# Designing a minibinder against a YdhG-like domain

How can a small helical protein fit a surface where aromatic rings lie among charged side chains? Rings favor burial, whereas charges need water or a suitable partner. This site, on a YdhG-like domain-containing protein from Alphaproteobacteria, posed both demands. All structures and outcomes here were predicted, not measured.

Target: MTDPLADPPFIDPQVARRFAEFPVELRAGLLELRAMIFAVAARLPEIGRIEETLKWGQPAYLTPETKAGSTLRLGMPKTGGFAIYAHCQSRIIPTFRDRFPQDFTYEGNRAVLFEPGAALPEDKLSFLIAHALRYHLRQSRAS

Starting binder: SYRAVLRRLMRVVDPDGLDEETIDAFNVVEDAARDADEATKERIAGLFERAVEHARAGRTEEFRAVLAQLQ

Initially, binder M10, V13, L18, I23 and F26 surrounded the target's loop residue W56. Along binder helix 2, E20, D24 and E30 formed salt bridges with target R73, R110 and K55, respectively.

## R3->L, N27->K, V28->F

Predicted affinity fell below that of the starting design. In helix 2, N27 had made a backbone hydrogen bond with target H87, and V28 had touched target Q89; R3 in helix 1 had no lasting contact. The design could not be placed reliably, leaving the cause unclear.

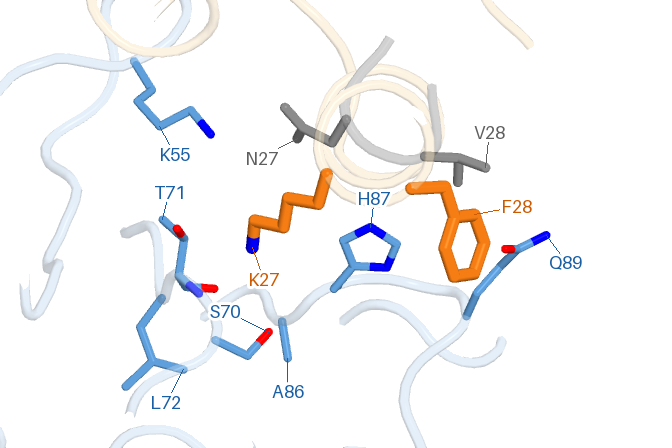
V28->F and N27->K overlaid on the earlier pose near target H87 and Q89, with old side chains gray, new ones orange and target residues blue. Dashes in these pictures mark polar contacts in a single prediction; the text goes by what most predictions agree on, which may be fewer bonds.

## F26->Y, E30->D, R34->L

These helix 2 substitutions weakened the modelled interaction. The original residues had met target W56, K55 and H136, respectively. An added hydroxyl or a shorter acid may have fitted poorly, but no dependable structure emerged.

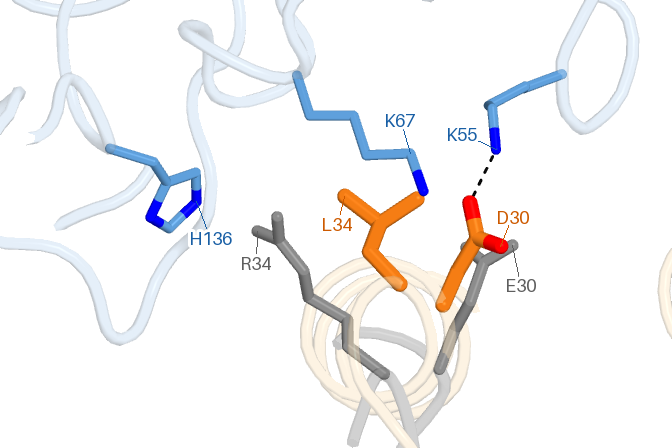
R34->L and E30->D near target K55 and H136.

## P15->S, E20->S, N27->Q

This design had lower predicted affinity. Loop residue P15 had rested against target G57, while E20 had reached target Q58 and R73, probably too far for serine. The new contacts, including those of Q27, were uncertain.

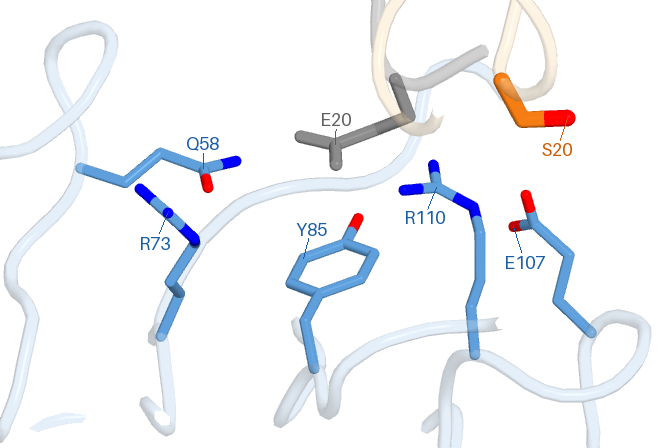
E20->S near target Q58, R73 and Y85.

## M10->E, E20->Q, F26->L

The modelled interaction grew stronger, making this the best design so far. In helix 1, E10 kept methionine's contacts with target K55 and W56 and added backbone-to-backbone hydrogen bonds to target W56 and G57. Q20 lost the bridge to target R73 but stayed against Y85 and R110, and L26 still touched target W56. Binder E21 also gained a bridge to target R110. Backbone pairing may have helped, though no substitution was isolated. All three were carried forward.

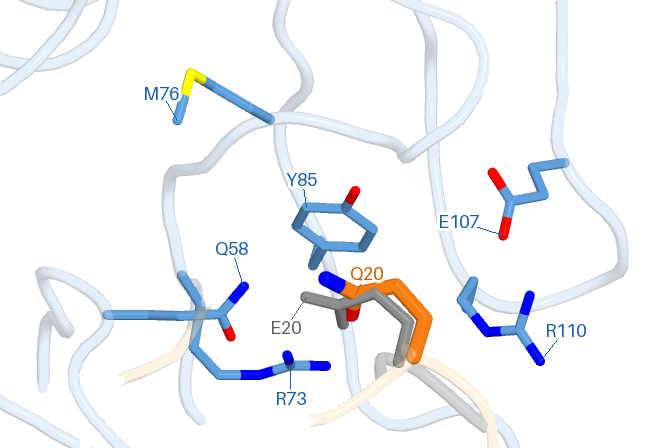
E20->Q near target R73, Y85 and R110.

## Q20->E, L26->K, V28->M

Predicted affinity dropped sharply relative to the new best. L26 had lain against target W56, where burying a lysine would plausibly be costly. With no trustworthy pose, the roles of E20 and M28 also stayed open.

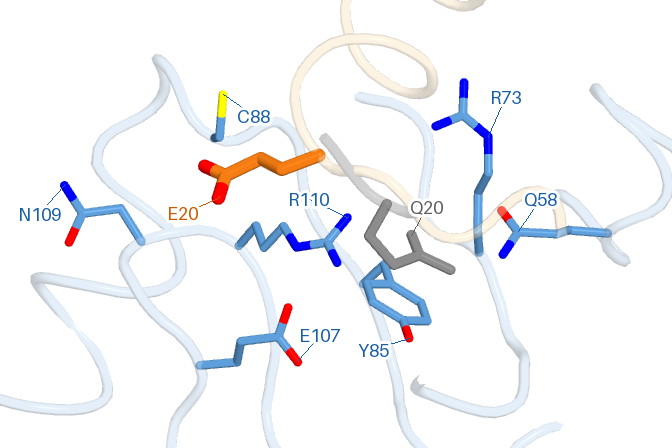
Q20->E near target Y85, E107 and R110.

## L9->K, P15->S, D31->L

A much weaker modelled interaction followed. L9 in helix 1 had contacted target W56, and P15 target R18 and G57, while D31 only grazed target H87. Losing nonpolar packing was a possible cause, but the design's placement was unresolved.

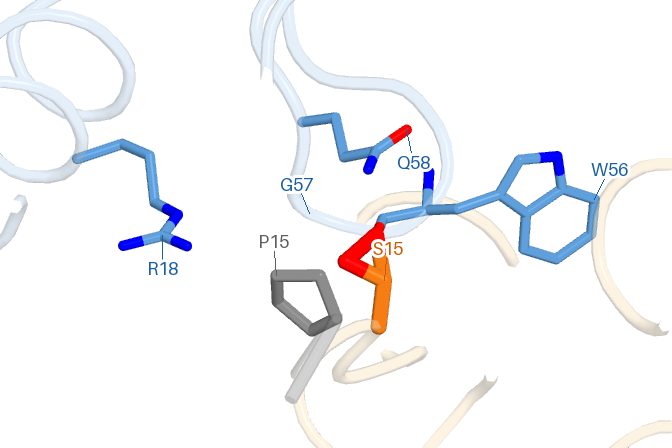
P15->S near target R18, W56 and G57.

## E21->Q, N27->E, E30->D

Predicted affinity was lower, and these substitutions were dropped. E27 kept a hydrogen bond to target W56 and gained a salt bridge to target K55, which D30 also held. However, Q21 lost the bridge to target R110, and binder D24 lost one to target R73. The new charge pair apparently did not repay the losses.

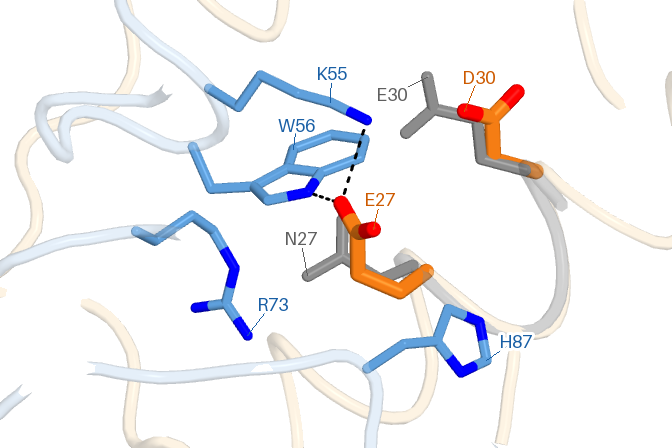
N27->E and E30->D near target K55 and W56.

## R8->E, N27->W, D31->E, A51->M

The modelled interaction became much stronger, and all four substitutions were kept. Where N27 had hydrogen-bonded to target W56, W27 spread across target T71, R73, Y85, A86 and H87. Tryptophan's broad face can cover both rings and the nonpolar parts of polar side chains, which probably suited this patch. The longer E31 also settled against target H87, while E8 and M51, in helices 1 and 3, made no persistent target contact. W27 was the likeliest contributor, though it was never tested alone.

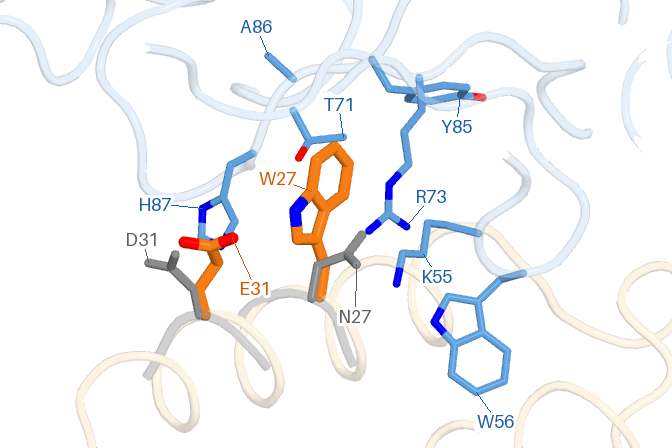
N27->W and D31->E near target R73, Y85 and H87.

## Y2->W, G17->K, R34->T

Predicted affinity rose again, giving the best design so far. None of the new residues, in helix 1, the loop and helix 2, steadily touched the target, and R34 had only brushed target H136. Elsewhere, binder E10 regained packing against target K55, and E30 formed a salt bridge with it. Any benefit seemed indirect, since the substituted residues' own contacts did not explain it.

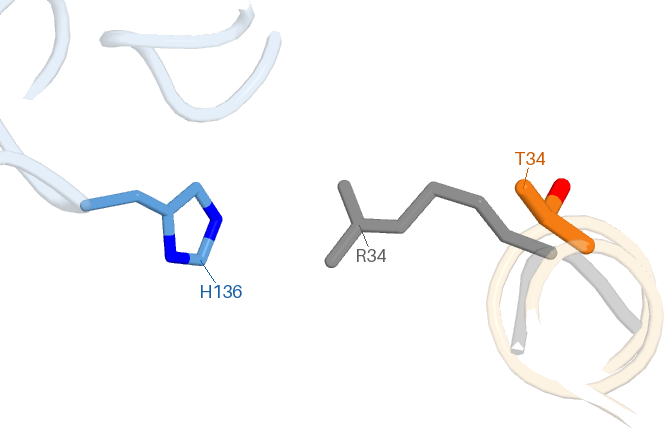
R34->T near target H136.

## V13->I, Q20->E, V28->M

This combination greatly weakened the modelled interaction. Q20 had hydrogen-bonded to target Q58 and rested on Y85 and R110. E20 found hydrogen bonds to target Y85 and the K78 backbone but sat near target E107, suggesting repulsion between acids. In the binder loop, I13 nearly lost contact with target W56, whereas M28 preserved the contact with target Q89.

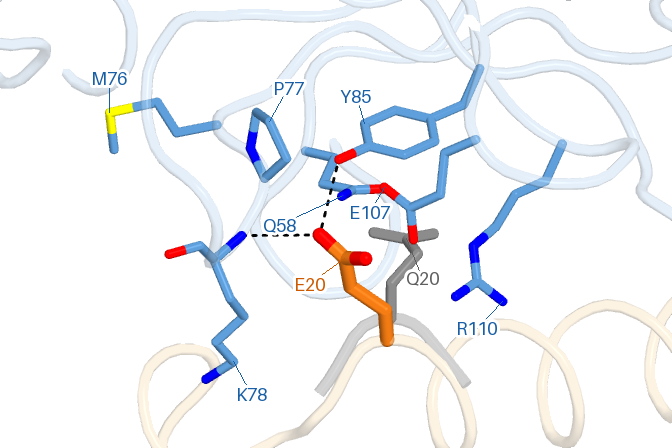
Q20->E near target K78, Y85 and E107.

## Q20->A, E21->L, D24->E

Predicted affinity was far lower. Alanine removed the amide that had bonded to target Q58, and glutamate lengthened the acid paired with target R110, which E21 had only skimmed. Charge alone may not preserve a salt bridge, although the new geometry was too uncertain to tell.

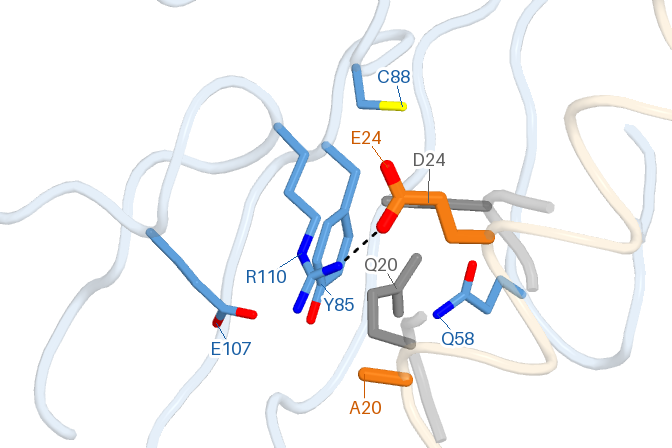
D24->E and Q20->A near target Q58, C88 and R110.

## P15->D, L18->Y, D19->Q

With these loop substitutions, the modelled interaction became much weaker. P15 and L18 had helped cover target W56, while D19 scarcely reached target K78. A more polar cover may have suited the ring poorly, but no reliable arrangement was found.

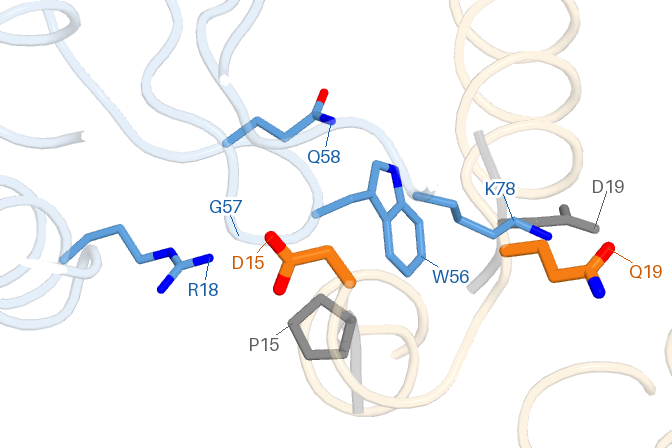
P15->D and D19->Q overlaid on the earlier pose near target W56, G57 and K78.

## P15->L, I23->F, L26->W, V28->K

Predicted affinity fell steeply. P15, I23 and L26 had all bordered target W56, and V28 had met target Q89. Every replacement was larger, so crowding was plausible, though the complex could not be modelled with confidence.

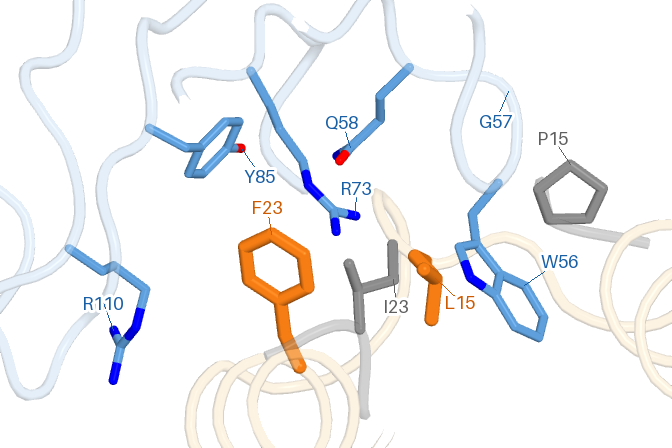
I23->F and P15->L near target W56, G57 and Q58.

## L9->T, V13->L, Q20->E, W27->E

The modelled interaction was far weaker. E27 formed a salt bridge with target R73 and touched H87, but gave up most of tryptophan's coverage. L13 still met target W56, T9 hardly did, and E20 again approached target E107. New polar contacts apparently could not offset the lost packing and possible repulsion.

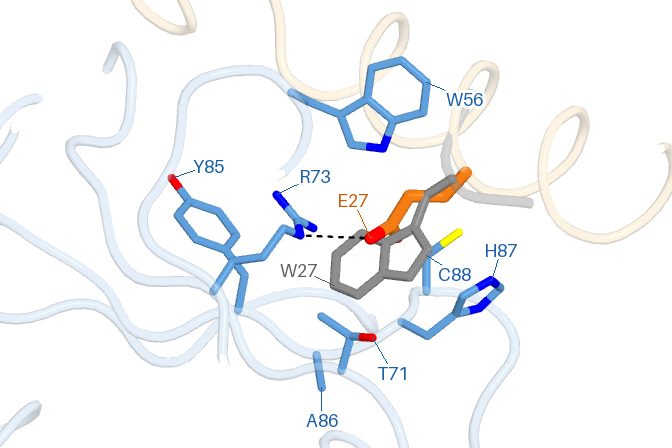
W27->E near target R73, Y85 and H87.

## L9->P, L26->V, E30->R

Much lower predicted affinity resulted. L9 and L26 had flanked target W56, and E30 had paired with target K55. Proline could have disrupted helix 1, valine shortened the reach, and arginine repelled the lysine; no credible pose separated these possibilities.

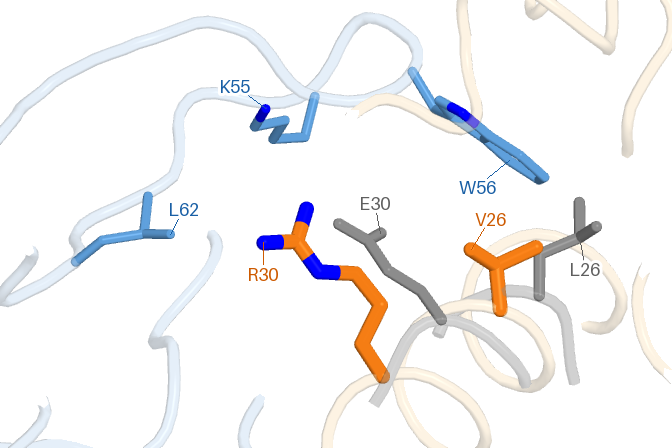
E30->R and L26->V near target K55 and W56.

## P15->M, L18->Y, W27->D

The modelled interaction weakened greatly. D27 traded tryptophan's broad packing for a salt bridge to target R73. M15 lay against target R18 and Q58 instead of W56 and G57, and Y18 left the interface. Reduced packing at both patches probably contributed.

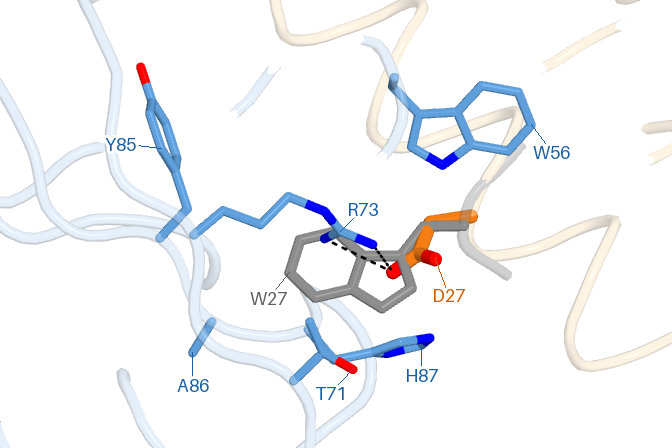
W27->D near target T71, R73 and Y85.

## What this target wants from a binder

The best design overall combined M10->E, E20->Q and F26->L with R8->E, N27->W, D31->E and A51->M, followed by Y2->W, G17->K and R34->T. Its predicted affinity was far higher than at the start, and its interface was modelled confidently.

Final binder: SWRAVLRELERVVDPDKLDQETIDALWVVEEAATDADEATKERIAGLFERMVEHARAGRTEEFRAVLAQLQ

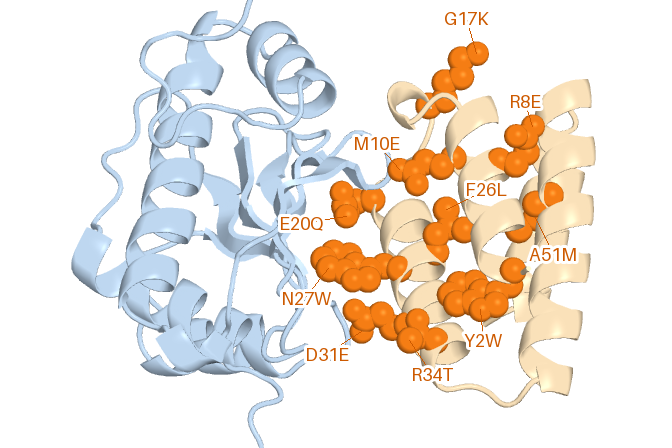
The final complex, with the target pale blue, the binder pale orange and substituted side chains as orange spheres.

The predictions favored a snug, mostly aliphatic pocket around target W56, built from binder L6, L9, V13, P15, L18, I23 and L26, with E10 hydrogen-bonding to the target backbone. They also favored a broad aromatic side chain at binder position 27, covering the patch around target R73, Y85 and H87. Around these sat a neutral amide, Q20, beside target Q58; the acids D24 and E30, paired with target R110 and K55; and V28 and E31, against target Q89 and H87.

Because substitutions always came in groups, each preference remained an inference. The predictions disfavored designs that put charge or extra bulk into the pocket's aliphatic positions, returned an acid to position 20 near target E107, reversed the charge facing target K55, or exchanged the packing of binder W27 for a salt bridge.